# Antibody Fv variants against a bacterial DsrE family protein

The target, a bacterial DsrE family protein: MKKVAIFVHAGENELGRAVHGLLYAQEIHEAGGEVKLIFDGQGTLWIPRFEDPSHPMNPLYKKVKDLGVIEACEYCAGAFGAKEDIQKASIASVNEYEGHASIAKLISEDYQIITL

The starting Fv, each chain numbered sequentially: VH: EVQLLESGGGLVQPGGSLRLSCAASGFTVSDYSMSWVRQAPGKGLEWVSSILSYDGFTYYADSVKGRFTISRDNSKNTLYLQMNSLRAEDTAVYYCARVYEDEFGGPNNLDVWGQGTTVTVSS VL: QAVLTQPASLSASPGASASLTCTLRSGRSIKFYFVYWYQQKPGSPPQYLLRYFSDSDKQQGSGVPSRFSGSKDASANAGILLISGLQSEDEADYYCMIVHLMLRVFGGGTKLTVL

Modelled complex:
Amino acid sequence: MKKVAIFVHAGENELGRAVHGLLYAQEIHEAGGEVKLIFDGQGTLWIPRFEDPSHPMNPLYKKVKDLGVIEACEYCAGAFGAKEDIQKASIASVNEYEGHASIAKLISEDYQIITL
Amino acid sequence: EVQLLESGGGLVQPGGSLRLSCAASGFTVSDYSMSWVRQAPGKGLEWVSSILSYDGFTYYADSVKGRFTISRDNSKNTLYLQMNSLRAEDTAVYYCARVYEDEFGGPNNLDVWGQGTTVTVSS
Amino acid sequence: QAVLTQPASLSASPGASASLTCTLRSGRSIKFYFVYWYQQKPGSPPQYLLRYFSDSDKQQGSGVPSRFSGSKDASANAGILLISGLQSEDEADYYCMIVHLMLRVFGGGTKLTVL
């Protein structure tokens, strides 16, 4: 069984890359894999965007959110002003290395890393 | 030593275009995120646009999105603001400013400002 | 969408303290935001003063006197700039700013008069 961590750094104009983060997480989970979907850097803004019920990808986002696999970088969320929305969405914030997710910890736990 | 100098302001008719320049000295413009902030006569500050240092992604206030383009030329150490479809409400002093990010990519204070260049949009 | 409201003016005497407020509206809580403060004197560009998130996460701008400090008033949903020991050179316009979803939002500014 594979462990996969997916980091989403996609900018505002890169909807397809953000959506593929959702699709990859869903597919890996359905195949019995262990997955983390981590919104990082400016990618943390995809959480408030997808939380909007009128967003076309809201239904897919909510399915993936319900799997319990979504996390967000705490420091980046603060810097880009997304922290309140992420906490209201009940998305786990990670601060394992200097306020960020720890890539070294994931590698030591045998996670395969995908960056978007 | 660290300085920003705006130029390219002037009088322009509604619907016209203008390109502002911001020459940087004492630091490399590509090492920092950069912003444009404007101030209408007798009014407060309004953020216009930013360009990120690392990946060059650009951000715009809703009031200018689709009309203004921020860019930089690293060989000339210069930031630009291309302003199209200008309106009377774009009349302002335009400042360029350097964004200080801490060593972890955090908080986004505007630590160095230029002297500004004046744009007047009038018939 | 975030809106910052500042009083248009404030007067205080030399040697006194001034408390400048920056109220966040539209149902957002100031506790989640870094509040940035800028000073602008007539005919000059703005200058960065300080930022405040919490007592454990704050920063004074380079060369900014320690009599300038930041705080928050949770009951008012506001950032606060405190200037103690007011001097005549503190007479200026003061702006607050937050970053909300990548966008920089300025308050309308407060003109501080020292008389």
């Amino acid at each position: 069984m594979k462990k996969v961590a997916i980091f989403v750094h996609a900018g505002e104009n890169e909807l397809g890359r953000a959506v593929h983060g959702l699709l990859y997480a869903q597919e890996i989970h359905e195949a019995g894999g262990e997955v983390k979907l981590i919104f990082d850097g400016q990618g943390t803004l995809w959480i408030p965007r997808f939380e909007d019920p009128s967003h076309p990808m809201n239904p897919l986002y909510k399915k993936v959110k319900d799997l319990g696999v979504i996390e967000a970088c705490e420091y980046c969320a603060g810097a880009f002003g997304a922290k309140e929305d992420i906490q209201k969405a009940s998305i786990a914030s990670v601060n394992e290395y200097e306020g960020h997710a720890s890539i070294a910890k994931l590698i030591s736990e045998d996670y395969q890393i995908i960056t978007l | 030593e660290v300085q920003l100098l705006e130029s390219g302001g002037g009088l322009v008719q509604p619907g016209g275009s203008l390109r502002l320049s911001c020459a940087a000295s004492g630091f490399t413009v590509s090492d920092y995120s950069m912003s444009w902030v404007r101030q209408a006569p007798g009014k407060g500050l309004e953020w216009v646009s930013s360009i990120l240092s690392y990946d060059g992604f650009t951000y715009y206030a809703d009031s200018v999105k689709g009309r203004f383009t921020i860019s930089r030329d690293n060989s000339k150490n210069t930031l630009y603001l291309q302003m199209n479809s200008l309106r009377a409400e774009d009349t302002a002093v335009y400042y360029c400013a350097r964004v200080y990010e801490d060593e972890f990519g955090g908080p986004n204070n505007l630590d160095v400002w230029g002297q500004g260049t004046t744009v007047t949009v009038s018939s | 969408q975030a809106v910052l409201t500042q009083p248009a003016s404030l007067s205080a005497s030399p040697g006194a303290s001034a408390s400048l407020t920056c109220t966040l509206r539209s149902g957002r809580s100031i506790k989640f935001y870094f509040v940035y403060w800028y000073q602008q004197k007539p005919g000059s560009p703005p200058q960065y003063l300080l930022r405040y998130f919490s007592d454990s996460d704050k920063q004074q701008g380079s060369g900014v006197p320690s009599r300038f400090s930041g705080s928050k008033d949770a009951s008012a949903n506001a950032g606060i700039l405190l200037i103690s020991g007011l001097q005549s050179e503190d007479e200026a316009d003061y702006y607050c700013m937050i970053v909300h979803l990548m966008l920089r939002v300025f308050g309308g500014g407060t003109k501080l008069t020292v008389l």

All structures and effects described here were computed, with no experimental measurement.

1. The first variant changed light-chain L to N at position 101 and M to L at 102. L101 had rested against target L45, P48 and A82, M102 against L45 and F80, and both hydrogen-bonded to the target backbone. It ranked far worse than the starting design, which remained the template. No reliable complex emerged, possibly because polar asparagine suited the hydrophobic patch poorly.

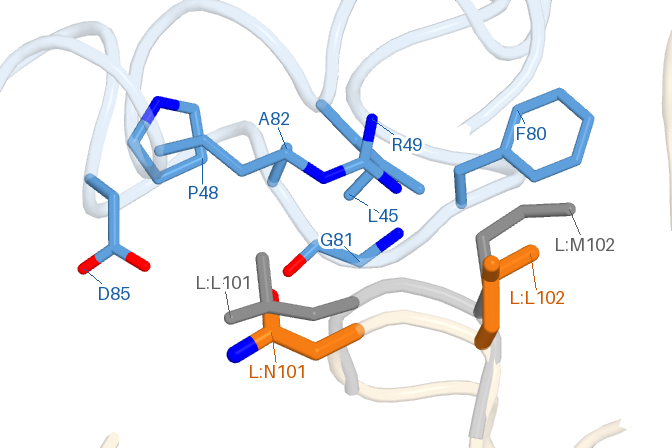
Light-chain L to N at 101 and M to L at 102 near target L45, P48 and F80, with old side chains gray, new ones orange and target residues blue. In every panel, a dashed line is a polar contact in that particular model; the text counts only contacts that most of the models share.

2. Heavy-chain D to L at position 55 and D to Y at 102 came with light-chain S to H at 29. The aspartates had grazed target Q42 and Y75, respectively, while the serine's backbone hydrogen-bonded to E84. Predicted affinity was lower. The binding geometry was uncertain, leaving the cause unresolved.

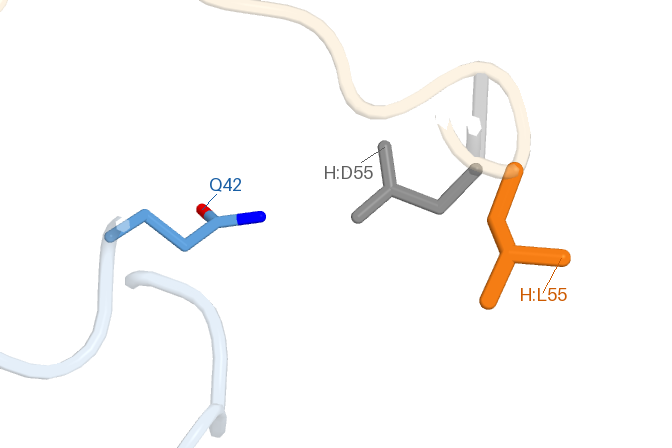
Heavy-chain D to L at 55 near target Q42, with the variant laid onto the template's pose.

3. Heavy-chain G to M at position 105 and light-chain F to Y at 34 replaced residues that had only brushed target A79 and G78, respectively. This variant ranked better and became the template. The tyrosine settled against target G78, while the methionine merely grazed Y75. Glycine leaves the helix backbone accessible to a flat ring, so the tyrosine seemed the likelier contributor, though neither change was tested alone.

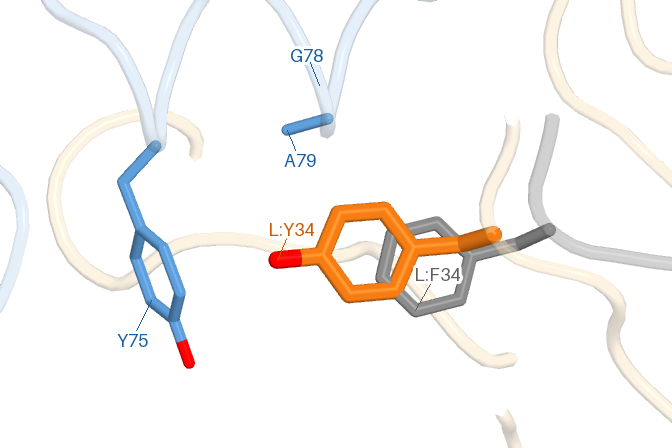
Light-chain F to Y at 34 beside target Y75, G78 and A79.

4. Next came light-chain R to K at position 28 and D to T at 57. The arginine had formed salt bridges with target E84 and D85; the aspartate had scarcely reached Y75. The variant was expected to be a much weaker binder. It could not be placed reliably. Lysine kept the charge, but perhaps could not span both carboxylates as arginine's broad guanidinium group had.

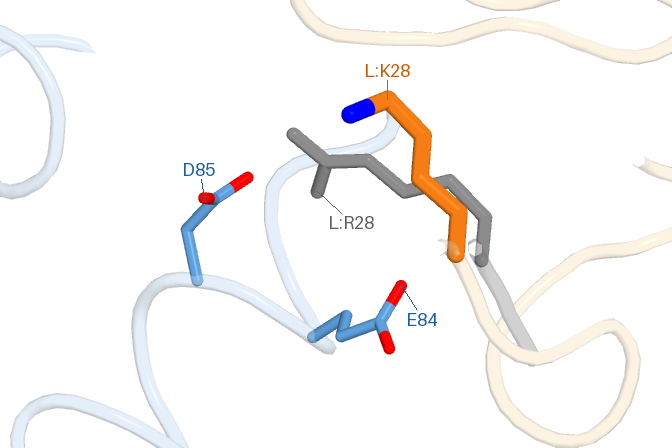
Light-chain R to K at 28 with target E84 and D85.

5. In the heavy chain, F to Y at position 104 accompanied P to I at 107. The phenylalanine's backbone had hydrogen-bonded to target H100, and the proline had skimmed A79. The ranking was essentially unchanged, and the template stayed. The tyrosine lay against target Y75, E98 and H100, but heavy-chain F57 and Y59 lost contacts with target G11 and Q42, possibly cancelling any gain.

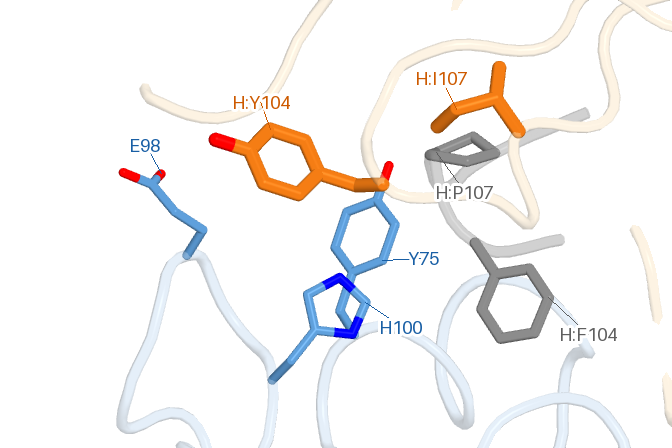
Heavy-chain F to Y at 104 and P to I at 107 near target Y75, E98 and H100, with the old binder laid onto the new pose.

6. Heavy-chain F to Y at position 104 returned, now with M to G at 105 and G to A at 106. In the template, F104 made its backbone hydrogen bond to target H100, M105 brushed Y75, and G106 brushed Y75 and A79. Predicted affinity was much higher, making this the new template. The tyrosine met target Y75, E98 and H100, this time hydrogen-bonding to E98. Heavy-chain A106 and D102 closed against target Y75, and heavy-chain Y59 switched its hydrogen bond from target Q42 to E12. Since the same tyrosine had brought no net gain before, the surrounding loop probably mattered.

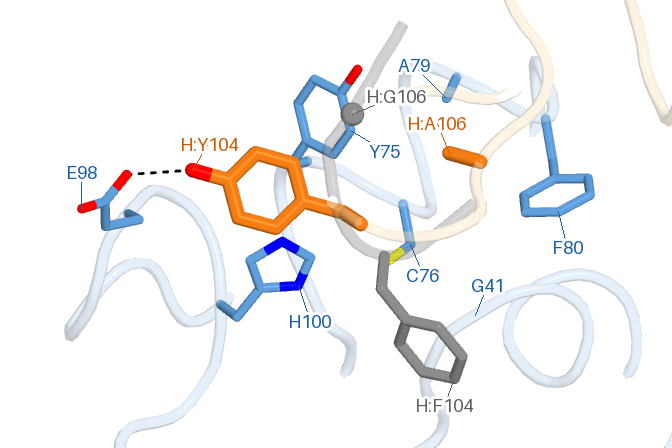
Heavy-chain F to Y at 104 and G to A at 106 around target Y75, E98 and H100.

7. Heavy-chain D to K at position 55 was paired with light-chain L to I at 101. The aspartate had lightly touched target G11, N13 and Q42; the leucine occupied the hydrophobic patch, backbone-bonded to target F80 and G81. The pair ranked far worse. Lysine gained a salt bridge to target E14 but approached the positive R17, isoleucine lost the G81 bond, and heavy-chain Y104 lost its bond to target E98. Either charge repulsion or isoleucine's branching near the backbone could have been responsible.

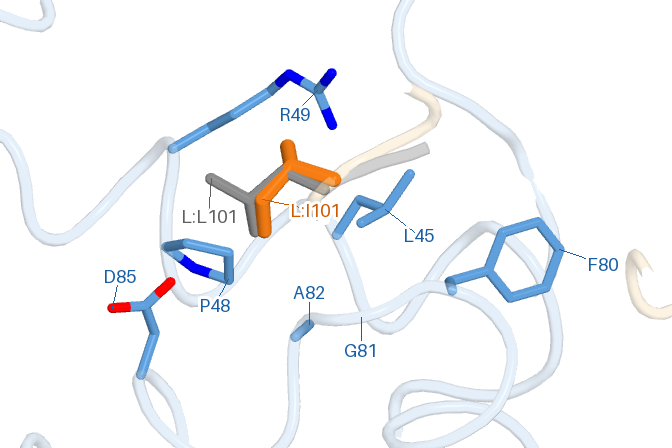
Light-chain L to I at 101 among target L45, P48, F80 and G81.

8. This variant carried heavy-chain F to T at position 57 and light-chain G to N at 27. The ring had covered target E12 and N13, while the glycine sat at the fringe of E84 and K88. Predicted affinity hardly moved, and neither change was kept. Threonine only grazed target N13 and asparagine stayed peripheral, suggesting that the ring's packing contributed little.

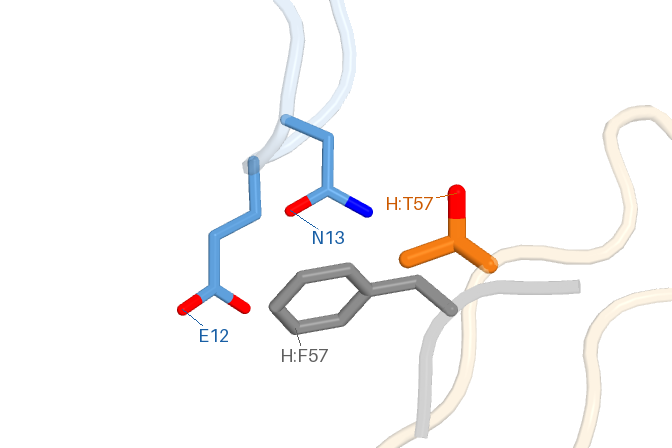
Heavy-chain F to T at 57 beside target E12 and N13.

9. Heavy-chain P to Y at position 107 joined light-chain R to H at 28 and F to V at 32. The proline had leaned on target F80, the arginine had bridged E84 and D85, and the phenylalanine had lain across K83, E84 and Q87. A much weaker binder was predicted, with no dependable pose. Shorter, mostly neutral histidine and small valine plausibly gave up charge pairing and packing along that helix.

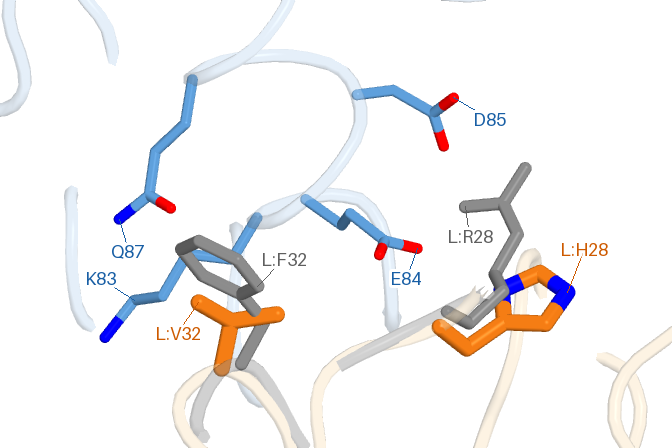
Light-chain F to V at 32 and R to H at 28 along target K83, E84, D85 and Q87.

10. The changes here were heavy-chain N to F at position 108 and light-chain F to D at 53. The asparagine had no persistent contact in the template, and F53 rested against target K83. The variant was expected to be a stronger binder and took over as template. The new ring packed against target Y75 and A79, the aspartate formed a salt bridge with K83, and light-chain Y33 gained a hydrogen bond to target E84. Added burial and charge complementarity may both have helped.

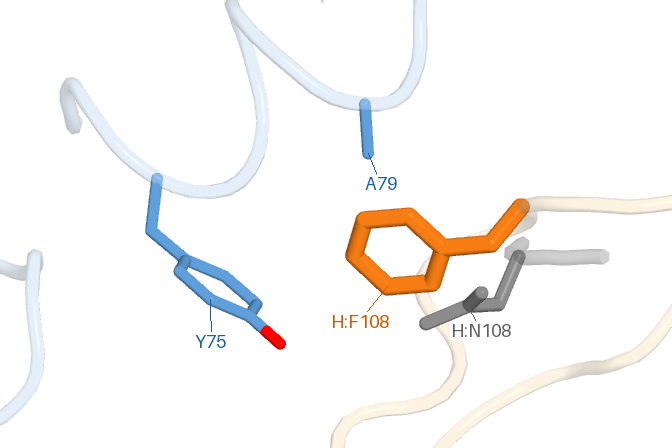
Heavy-chain N to F at 108 with target Y75 and A79.

11. Light-chain Y to I at position 34 and L to F at 101 altered the residues lying on target G78 and on the patch of L45, P48 and A82. The result ranked worse. Isoleucine made only glancing contact, while phenylalanine kept the backbone bonds but traded target L45 for D85. Light-chain Y33 also let go of target E84. Poorer shape matching at either site could explain the loss.

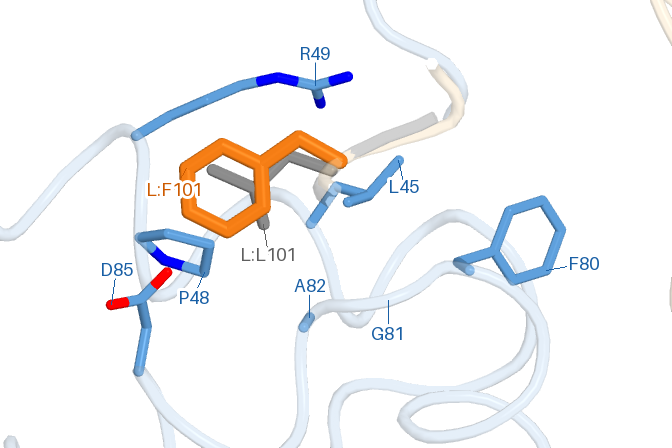
Light-chain L to F at 101 near target L45, P48, A82 and D85.

12. Heavy-chain G to F at position 105 was combined with light-chain Y to R at 33. The glycine had no lasting contact; the tyrosine both touched and hydrogen-bonded to target E84. Predicted affinity was far lower. The new arginine paired with target E84, but light-chain R28 lost that salt bridge and light-chain H100 lost its bond to target D85. The arginines may have competed, and the phenylalanine, hardly reaching target F80, may have constrained its loop.

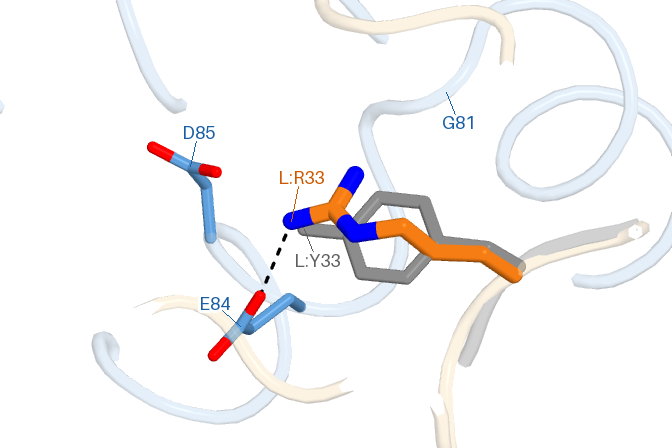
Light-chain Y to R at 33 with target G81, E84 and D85.

13. Heavy-chain F to N at position 57 and light-chain G to H at 27 revisited the ring over target E12 and N13 and the glycine bordering E84 and K88. This combination ranked worse. Asparagine hydrogen-bonded to target N13 and Q42, histidine stayed marginal, and heavy-chain Y59 lost its bond to target E12. That bond had also vanished in variant 8 without penalty, so the contacts offered no clear explanation.

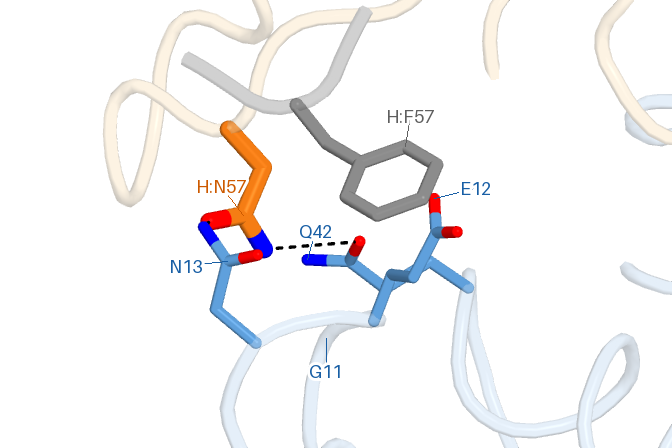
Heavy-chain F to N at 57 near target E12, N13 and Q42.

14. Heavy-chain A to G at position 106 came with light-chain Y to F at 34 and H to R at 100. The alanine had contacted target Y75 and the tyrosine G78, while the histidine hydrogen-bonded to D85. The variant was expected to bind more weakly. Arginine made a salt bridge to target D85 and glycine a backbone bond to Y75, but heavy-chain P107 and F108 came off target F80 and Y75, respectively. Looser loop packing perhaps outweighed the polar gains.

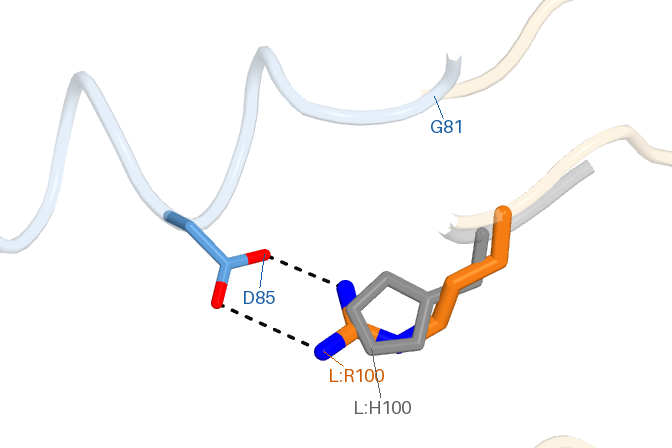
Light-chain H to R at 100 beside target G81 and D85.

15. Heavy-chain E to P at position 103 and P to L at 107 replaced a glutamate with no stable contact and the proline against target F80. The variant ranked far worse. Neither new residue engaged the target steadily, and heavy-chain A106 and F108 both left target Y75. Relocating the proline probably reshaped the loop.

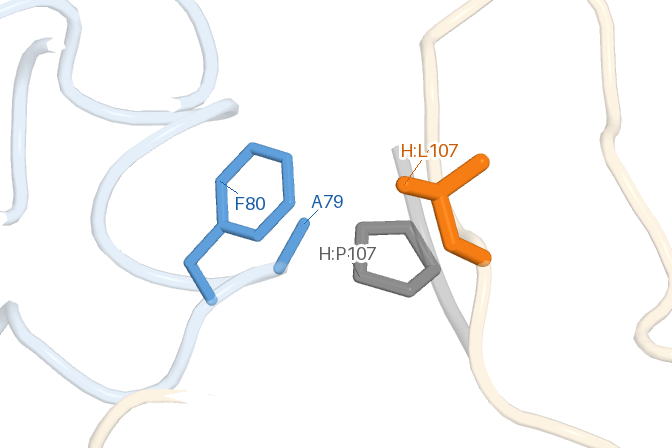
Heavy-chain P to L at 107 near target A79 and F80.

16. Heavy-chain D to N at position 55 accompanied light-chain M to A at 102. The aspartate had packed against target N13 and the methionine against F80, each also making a backbone hydrogen bond. Predicted affinity was about the same, so the template stood. Asparagine hydrogen-bonded to target N13 and Q42, while alanine lost the F80 packing but kept the backbone bond, hinting that the main chain mattered more there.

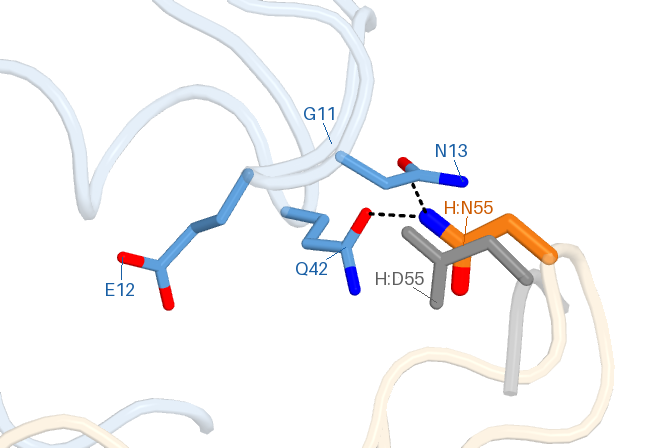
Heavy-chain D to N at 55 with target N13 and Q42.

The best design was variant 10, which ranked far better than the start and had a confidently predicted interface. It carried heavy-chain F to Y at 104, G to A at 106 and N to F at 108, plus light-chain F to Y at 34 and F to D at 53.

Its sequence: VH: EVQLLESGGGLVQPGGSLRLSCAASGFTVSDYSMSWVRQAPGKGLEWVSSILSYDGFTYYADSVKGRFTISRDNSKNTLYLQMNSLRAEDTAVYYCARVYEDEYGAPFNLDVWGQGTTVTVSS VL: QAVLTQPASLSASPGASASLTCTLRSGRSIKFYYVYWYQQKPGSPPQYLLRYDSDSDKQQGSGVPSRFSGSKDASANAGILLISGLQSEDEADYYCMIVHLMLRVFGGGTKLTVL

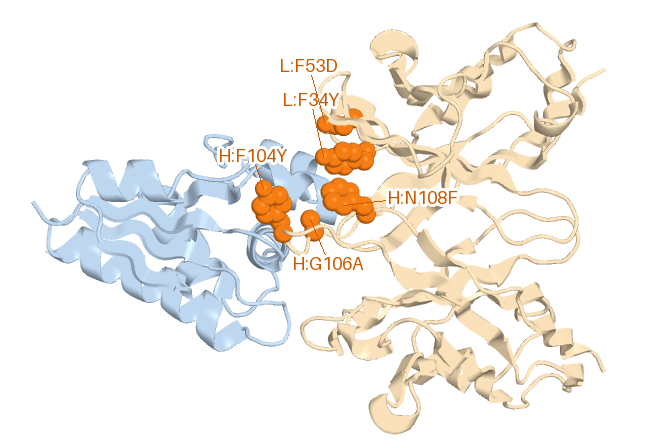
The final complex, with the target pale blue, the binder pale orange and side chains that differ from the start as orange spheres.

Because changes always came in groups, individual preferences remained inferences. Around target Y75, A79 and F80, the predictions favored a closely packed heavy-chain loop: aromatics at 104 and 108, glycine at 105, alanine at 106 and proline at 107. In the light chain, they favored leucine at 101 on the hydrophobic patch, backbone pairing from 101 and 102 to target F80 and G81, and aromatics at 32 to 34. The preferred charges were light-chain R28 facing target E84 and D85, and light-chain D53 facing target K83. Heavy-chain 55 and 57 and light-chain 102 tolerated some substitutions. The predictions disfavored variants that replaced light-chain R28 or L101, loosened the packing on target Y75, or gained a salt bridge while crowding like charges or displacing established polar contacts.